# Mutating an antibody Fv against an Apibacter pentapeptide repeat protein

The target was a pentapeptide repeat-containing protein from Apibacter.

Target sequence: MRILDNENLKKIIDDLRIKSGKSNFLIPIDLESSIIKDLIVERGGYIYANDSNVYFENSIFNESDLINTPFACYNWKFDNCIFIKCNLSKLFIPESEIKGCKFIECNLFEMNLEGALIEDSIFLTCDFSAADFDEATIKKTKFINNYNLSKEYGFKNIIEDCNVWDNKIIPL

Starting Fv: VH: EVQLVESGGGLVQPGGSLRLSCAASGFTFDKSDIHWVRQAPGKGLEWVASIFIEISYTSYADSVKGRFTISADTSKNTAYLQMNSLRAEDTAVYYCARQYKSYIDYWGQGTLVTVSS VL: DIQMTQSPSSLSASVGDRVTITCRASQSINNKLAWYQQKPGKAPKLLIYSADDLQSGVPSRFSGSRSGTDFTLTISSLQPEDFATYYCQQYRNTPWTFGQGTKVEIK

The two are predicted to dock like this:
């Protein structure tokens, strides 16, 4: 596993932008089999990667995007990460691990979390519209003041030591 | 050893105000979830308000929304219930309670609030 | 809001009796149900969480069960210290709601 920190990753992104010149296209970075530690993504930033075995640790995502395409992106993990006002819509991370994370005011529209392990986490004021939790295992997690967390939450999943508070169902 | 000690109850006239305190010890208060539950004399239990201290989120029963405010002071390990515009139907023993995992596992001994002309 | 309907509202029993108290939720709450014991002038005490899990320090004569939205607290052999009021409580959704209580009295 390659280990990247905030400085390493910023250099990779900057080098890609210099080499590509001025472009309107999102250019994925190479994160295959990488552990990204202590990353801080500032407001308006993004991480775009179409790789597997991508691990984020102790990282903060501020008003930023995390993007992949739903093709061969497996085994993503987040440990002790914080997402504030992020756009995570359509992020494809089946069988992922989310541990000790906080998602605050995030867009989770159509996010794929099939078979994921979600543990010791907080989702506060997030949009879960059409998010896919099928076969997920969810433990020690609080869902507070969210929108459209599925009615089937807890029916087809393993749910242990979780709370759902003030969930709002708004028809699309 | 978990302890929750409520105080601040008493006799108050309708329309009056009262602040309840819940002094906590024996657990990590700043990452905890605290609830107020009340019991009118000879009646059952009714959830009143909750605070999720780590994220500063508060939630209220419809019967008290707009009149009661729950808060916490992590420097004093104390939760508060500010009760305004009190009514006769607010007469109850008020318990503070600690959440463990997803459920209440410990209750304080309660403090009596009597709202009477 | 999820209504919790508890029955009976009271019962009389003798030491050694098997006591059964039921609680019905107005909609699915999965296993997110707790049972509390409350003695006169005292705070409630947790007996059962997650419908059938026994809290540490609670005697094994207490047990819980679930069938759909119907929940049962059973005391297999009533003891003198078990004369109290028992409440169920759902913690699946806000507002958290309690049954109206079942008073267990000595016959």
């Amino acid at each position: 596993m390659r280990i990247l920190d905030n400085e390493n990753l910023k250099k990779i992104i900057d080098d890609l932008r210099i080499k590509s010149g001025k472009s309107n296209f999102l250019i994925p970075i190479d994160l295959e089999s990488s552990i990204i530690k202590d990353l801080i993504v500032e407001r308006g930033g993004y991480i775009y990667a179409n790789d597997s075995n991508v691990y984020f640790e102790n990282s903060i995502f501020n008003e930023s995007d995390l993007i992949n395409t739903p093709f061969a992106c497996y085994n993503w993990k987040f440990d002790n990460c914080i997402f504030i006002k992020c756009n995570l819509s359509k992020l494809f991370i089946p069988e992922s691990e989310i541990k000790g994370c906080k998602f605050i005011e995030c867009n989770l529209f159509e996010m794929n979390l099939e078979g994921a392990l979600i543990e010791d986490s907080i989702f506060l004021t997030c949009d879960f519209s059409a998010a896919d939790f099928d076969e997920a295992t969810i433990k020690k997690t609080k869902f507070i003041n969210n929108y459209n967390l599925s009615k089937e939450y807890g029916f087809k999943n393993i749910i242990e030591d979780c709370n759902v508070w003030d969930n709002k169902i708004i028809p699309l | 050893e978990v302890q929750l000690v409520e105080s601040g109850g008493g006799l108050v006239q309708p329309g009056g105000s009262l602040r309840l305190s819940c002094a906590a010890s024996g657990f990590t208060f700043d990452k905890s979830d605290i609830h107020w539950v009340r019991q009118a004399p000879g009646k059952g239990l009714e959830w009143v308000a909750s605070i999720f201290i780590e994220i500063s989120y508060t939630s209220y029963a419809d019967s008290v929304k707009g009149r009661f405010t729950i808060s916490a002071d992590t420097s004093k390990n104390t939760a508060y219930l500010q009760m305004n515009s009190l009514r006769a139907e607010d007469t109850a023993v008020y318990y503070c309670a600690r959440q463990y995992k997803s459920y209440i596992d410990y209750w304080g001994q309660g403090t009596l609030v009597t709202v009477s002309s | 809001d999820i209504q919790m309907t508890q029955s009976p509202s009271s019962l009389s029993a003798s030491v050694g009796d098997r006591v059964t108290i039921t609680c019905r939720a107005s909609q699915s709450i999965n296993n997110k149900l707790a049972w509390y014991q409350q003695k006169p002038g005292k705070a409630p005490k947790l007996l059962i969480y997650s419908a059938d899990d026994l809290q540490s320090g609670v005697p094994s004569r207490f047990s819980g069960s679930r069938s759909g939205t119907d929940f049962t607290l059973t005391i297999s052999s009533l003891q003198p210290e078990d004369f109290a009021t028992y409440y169920c409580q759902q913690y699946r959704n806000t507002p958290w709601t309690f049954g109206q209580g079942t008073k267990v009295e000595i016959k």

All structures and binding effects here were computed, not measured, and may be mistaken.

## The binder residues around target N163, W165 and D166

The first candidate combined heavy-chain (HC) F52H and Q99N with light-chain (LC) N30L (numbering is sequential within each chain, and residues without a chain label are the target's). HC F52 had rested against I144 and W165, HC Q99 had hydrogen-bonded to N163, and LC N30 had no lasting contact. Predicted affinity fell sharply. No reliable binding pose emerged, perhaps because histidine covered the hydrophobic patch poorly or the shorter amide could not reach N163.

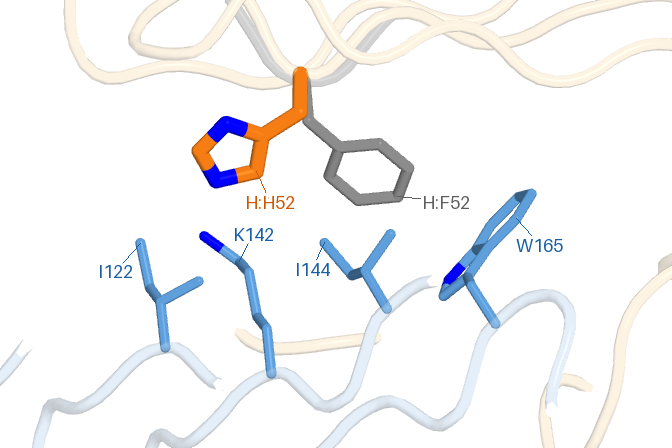
HC F52H is overlaid on the earlier pose, with the old side chain gray, the new one orange, and target I122, K142, I144 and W165 blue. In every panel, a dashed line is a polar contact in that particular model; the discussion ignores those that don't recur across predictions.

Next came HC H35I, HC S102E and LC T94I. HC H35 and LC T94 had both touched W165, with the threonine also hydrogen-bonding to D166, while HC S102 lay against D161 and C162 and made a backbone hydrogen bond with N163. The modelled interface deteriorated severely, leaving no dependable pose. Isoleucine lacks threonine's hydroxyl, and glutamate may have been repelled by D161.

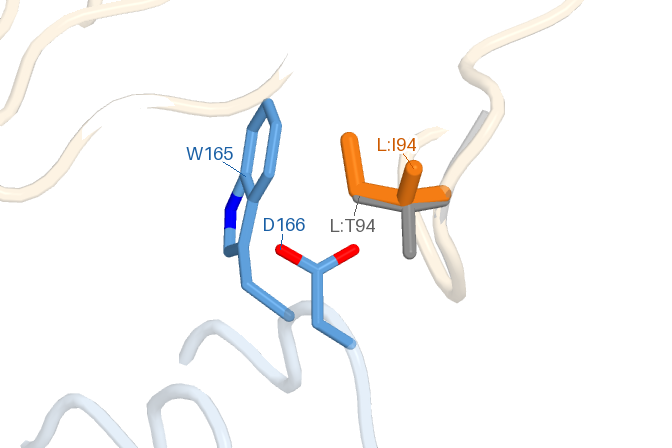
LC T94I is overlaid on the earlier pose beside target W165 and D166.

HC S102G was then paired with LC W96N, removing the serine side chain near D161 and C162 and an indole that had leaned on W165. This was predicted to be strongly deleterious. The Fv could not be placed with confidence, possibly because both mutations gave up contact surface with nothing to replace it.

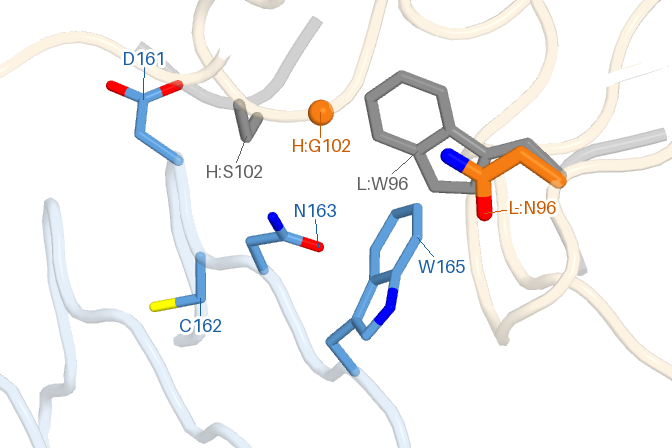
HC S102G and LC W96N appear with target D161, C162, N163 and W165.

## HC CDR2 and the patch at target I144

Another candidate carried HC Y57W and LC N30F. The tyrosine had covered L124, I144 and N145 and hydrogen-bonded to D166, whereas LC N30 had no regular partner. The pair was expected to hurt badly. The pose was uncertain, but a bulkier ring lacking the hydroxyl was a plausible cause.

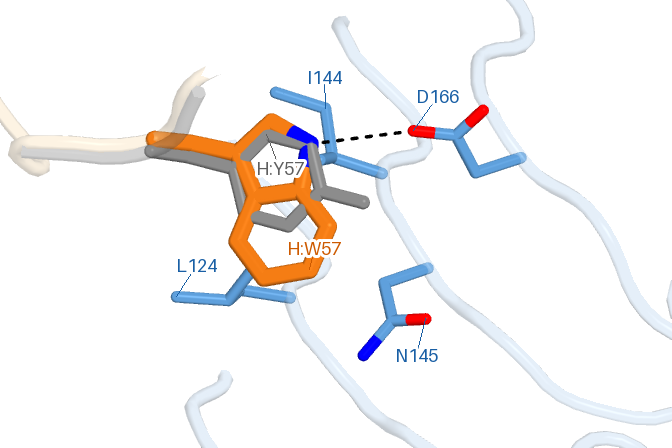
HC Y57W is shown among target L124, I144, N145 and D166.

HC S50G, HC F52V and LC Y91R followed. HC S50 had contacted W165, HC F52 both I144 and W165, and LC Y91 had only grazed N163. Predicted affinity rose, and this became the running best. HC V52 kept both hydrophobic partners, HC G50 scarcely reached W165, and LC R91 made no lasting contact. W165 lost HC W47 but gained HC D33 and HC Y57, which also settled against D166. The smaller side chains may have let their neighbors close in, although no mutation was tested alone.

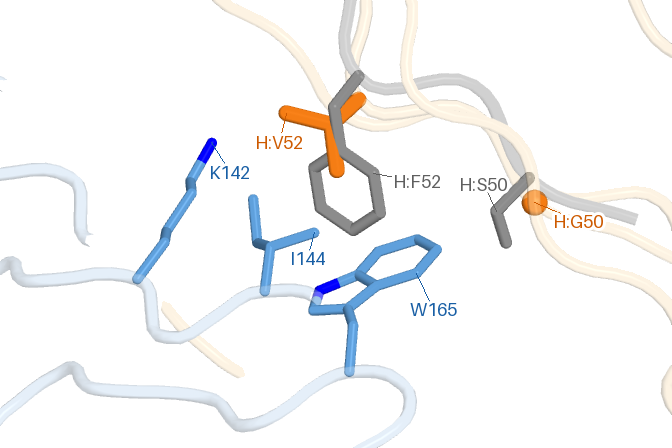
HC F52V and HC S50G are drawn with target K142, I144 and W165.

On that background, HC D33N and HC V52Y replaced an aspartate that salt-bridged K142 and touched W165, and the valine against I144 and W165. They were predicted to destabilize the complex greatly. No trustworthy pose remained, and either the lost charge or a hydroxyl pushed into the hydrophobic patch could have been responsible.

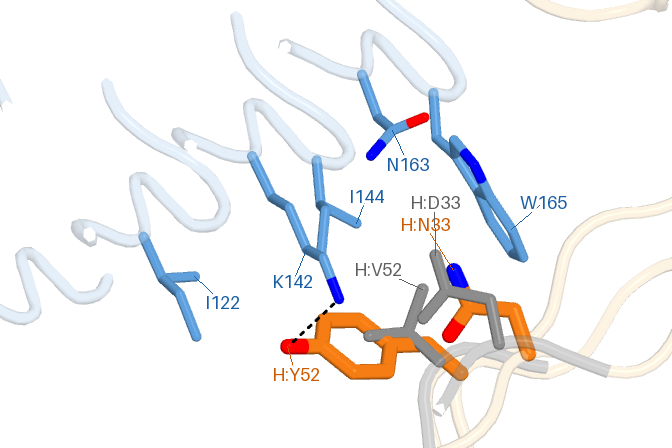
HC V52Y and HC D33N appear near target K142, I144, N163 and W165.

## The CDR3 loops and HC CDR1 along target D161 to N167

The next candidate joined HC K101Y to HC S102G and LC W96N. In the running best, HC K101 lay against D161, HC S102 only brushed D161 through N163, and LC W96 contacted W165. The modelled interface improved, and all three were carried forward. HC Y101 spread over K140 and D161 and made a backbone hydrogen bond with N163, while HC G102 stayed marginal and LC N96 had no steady partner. HC D33 gained a hydrogen bond to N163, and LC N93 traded V164 for hydrogen bonds to the D166 and N167 backbone, though LC R92 lost K151. Since two of these mutations had fared badly before, the tyrosine may have compensated for them, but the background had also changed.

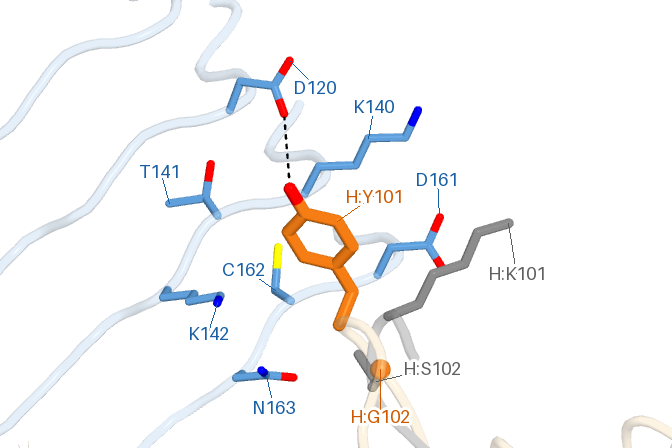
HC K101Y and HC S102G are shown with target K140 through K142 and D161 through N163.

HC H35F and LC N93H then altered a histidine touching W165 and the asparagine bonded to the D166 and N167 backbone. Predicted affinity dropped steeply, and the pose became unreliable. Phenylalanine may have crowded W165, or histidine may not have reproduced the amide's hydrogen bonds.

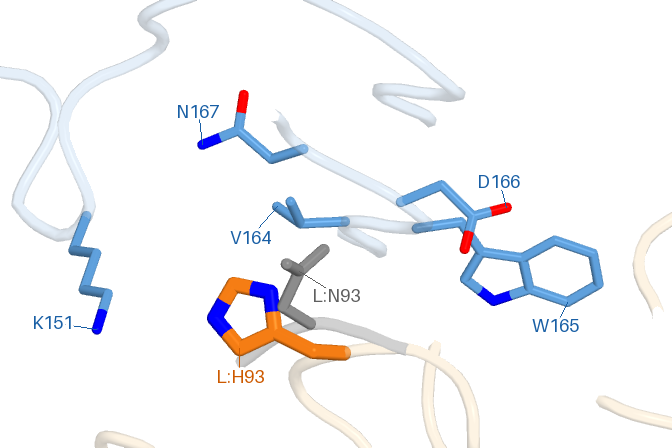
LC N93H is drawn beside target K151 and V164 through N167.

HC D33S came with HC G50Y. The aspartate had engaged K142, N163 and W165, while the glycine hardly met W165. The combination was expected to hurt. The Fv adopted a different pose, with HC S33 just reaching N145 and HC Y50 skimming L124. Losing the salt bridge while filling the space beside W165 probably disfavored the earlier arrangement.

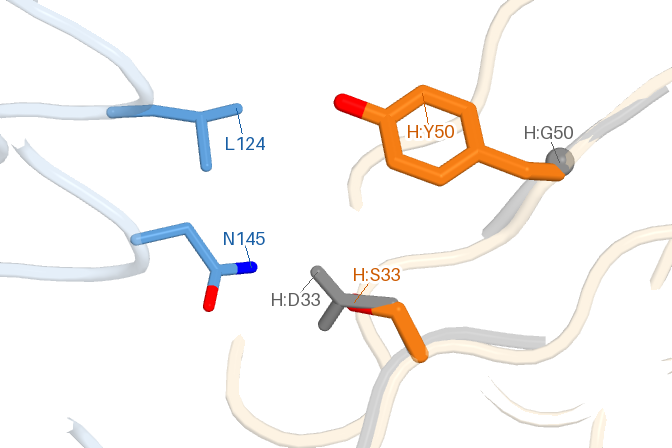
HC D33S and HC G50Y appear near target L124 and N145, with the old binder overlaid on the new pose.

## HC CDR2 and LC CDR3 around target W165

HC V52F and LC R91Y restored two starting residues. The valine had touched I144 and W165, and the arginine had no consistent contact. The reversions were predicted to be beneficial and entered the running best. HC F52 kept the valine's partners, while W165 regained HC W47, acquired a hydrogen bond from HC S59, and lost HC D33 and HC Y57. HC E54 gained contact with K102, and HC D33 gave up its bond to N163. Phenylalanine may have filled the patch better here, suggesting that valine itself had not been essential to the earlier gain.

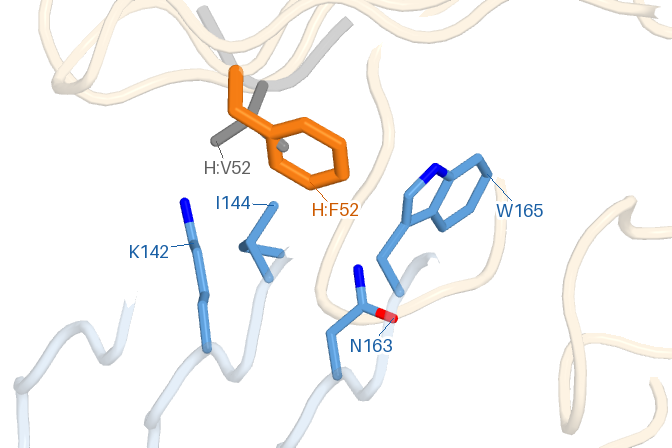
HC V52F is shown with target K142, I144, N163 and W165.

HC Y57F, HC G102L and LC T94N were tried together. HC Y57 had lain across L124, I144, N145 and D166, LC T94 had touched W165, and both had hydrogen-bonded to D166; HC G102 barely reached N163. The modelled interface deteriorated drastically, with no credible pose. Removing the hydroxyls facing D166 was a likely cost, though leucine might also have crowded the loop.

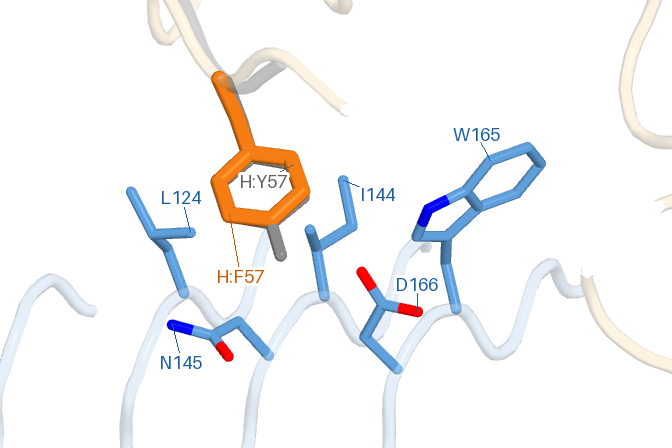
HC Y57F is drawn among target L124, I144, N145, W165 and D166.

Another candidate combined HC Y100D, LC N93S and LC N96Y. HC Y100 had brushed K140 and D161, LC N93 now only grazed K151, and LC N96 had come to rest on W165. A large fall in predicted affinity followed. The pose shifted: HC D100 had no steady partner, LC S93 met V164, and LC Y96 scarcely touched W165. HC W47, HC E54 and HC I55 lost their packing against W165, K102 and I122, respectively. The added ring, or a new acid near D161, may have displaced the Fv.

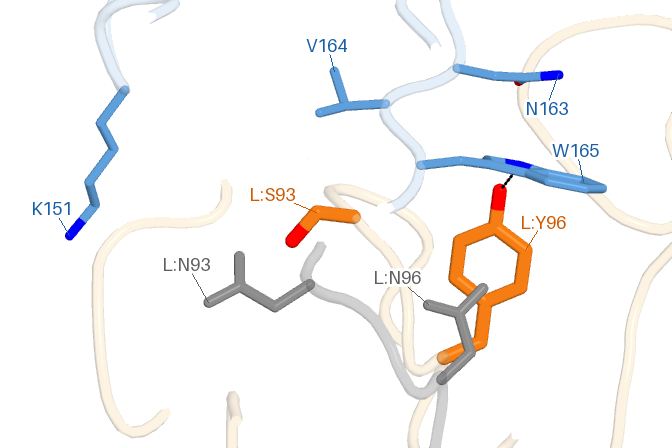
LC N96Y and LC N93S appear with target K151, N163, V164 and W165.

HC K31R, HC F52D and LC N93T changed, in turn, a lysine glancing off K142, the ring against I144 and W165, and the asparagine at the edge of K151. The set was predicted to be highly deleterious. HC D52 kept both neighbors and salt-bridged K142, while HC R31 and LC T93 only brushed K142 and V164. W165 gained HC Y57 but lost HC W47, LC N96 and its hydrogen bond with HC S59. Burying a carboxylate against hydrophobic side chains probably cost more than the salt bridge returned.

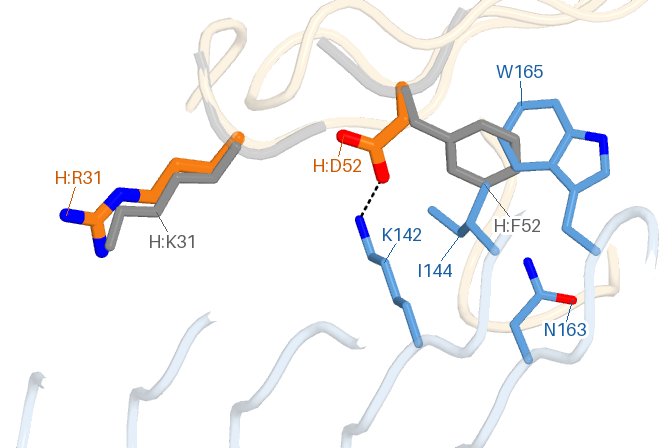
HC F52D and HC K31R are shown with target K142, I144, N163 and W165.

HC S59V and LC T94K replaced two small hydroxyl residues that touched W165 and hydrogen-bonded to D166, the serine also bonding to W165. They were expected to hurt greatly. Both replacements still contacted W165, and LC K94 formed a salt bridge with D166, but the original hydrogen bonds disappeared. A flexible charge pair was apparently a poor substitute for short, directional bonds.

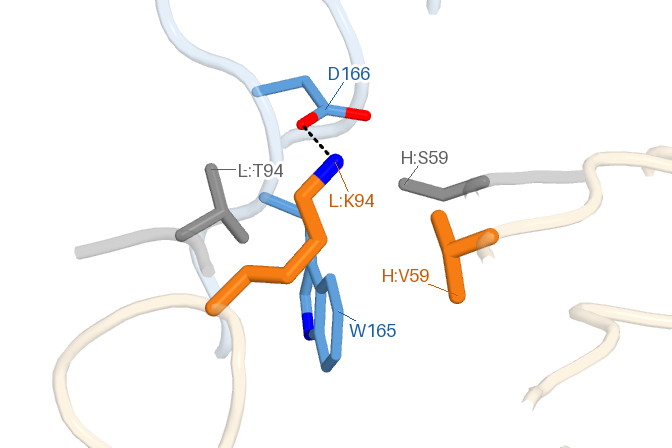
LC T94K and HC S59V are drawn beside target W165 and D166.

## The HC CDR2 tip near target I122

HC K31R was also paired with HC I55F. The lysine had barely reached K142, while the isoleucine nestled against I122, L124 and I144. Predicted affinity fell. HC R31 remained peripheral, and HC F55 kept I122 but exchanged L124 and I144 for K102, against which HC E54 no longer packed. The flat ring likely fitted the aliphatic patch less well than the branched side chain.

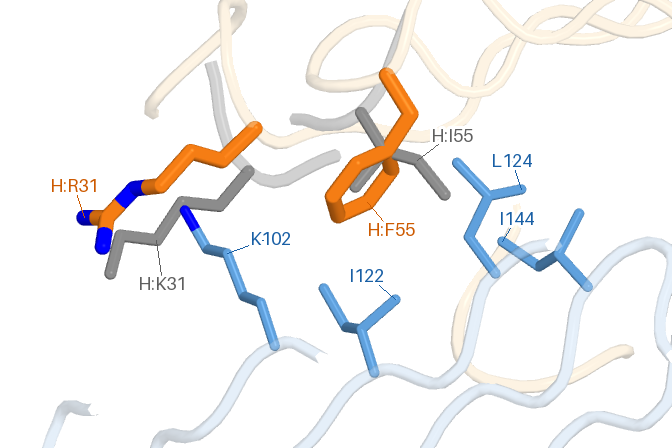
HC I55F and HC K31R appear with target K102, I122, L124 and I144.

## The interface as a whole

The overall best was the candidate produced by the two reversions. It retained HC S50G, HC K101Y, HC S102G and LC W96N, and its confidently modelled interface was greatly improved over the start.

Final Fv: VH: EVQLVESGGGLVQPGGSLRLSCAASGFTFDKSDIHWVRQAPGKGLEWVAGIFIEISYTSYADSVKGRFTISADTSKNTAYLQMNSLRAEDTAVYYCARQYYGYIDYWGQGTLVTVSS VL: DIQMTQSPSSLSASVGDRVTITCRASQSINNKLAWYQQKPGKAPKLLIYSADDLQSGVPSRFSGSRSGTDFTLTISSLQPEDFATYYCQQYRNTPNTFGQGTKVEIK

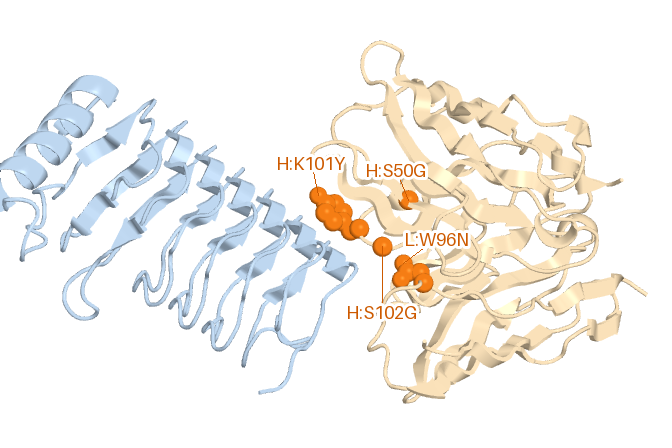
The whole complex shows the target in pale blue and the binder in pale orange, with side chains that differ from the start as orange spheres.

Because mutations always came in groups, the preferences at single positions are inferences. The predictions favored enclosing W165 with HC H35, HC W47, HC F52, HC Q99 and LC N96, alongside glycine at HC 50. The adjoining I122, L124 and I144 patch suited hydrophobic partners: phenylalanine at HC 52, isoleucine at HC 55 and the ring of HC Y57. A tyrosine at HC 101, next to glycine, spanned K140 through K142 and D161 through N163 in the final model.

Around that core, the predictions favored hydroxyls at HC 57, HC 59 and LC 94 for D166, and glutamine at HC 99 for N163. Complementary charges paired HC D33 with K142, HC E54 with K102, and LC R92 with E152. The models argued against adding bulk at HC 35, HC 50, HC 55 or HC 102, putting a polar or charged side chain at HC 52, removing the acid at HC 33, or giving up the hydrogen bonds to D166, even for a new salt bridge.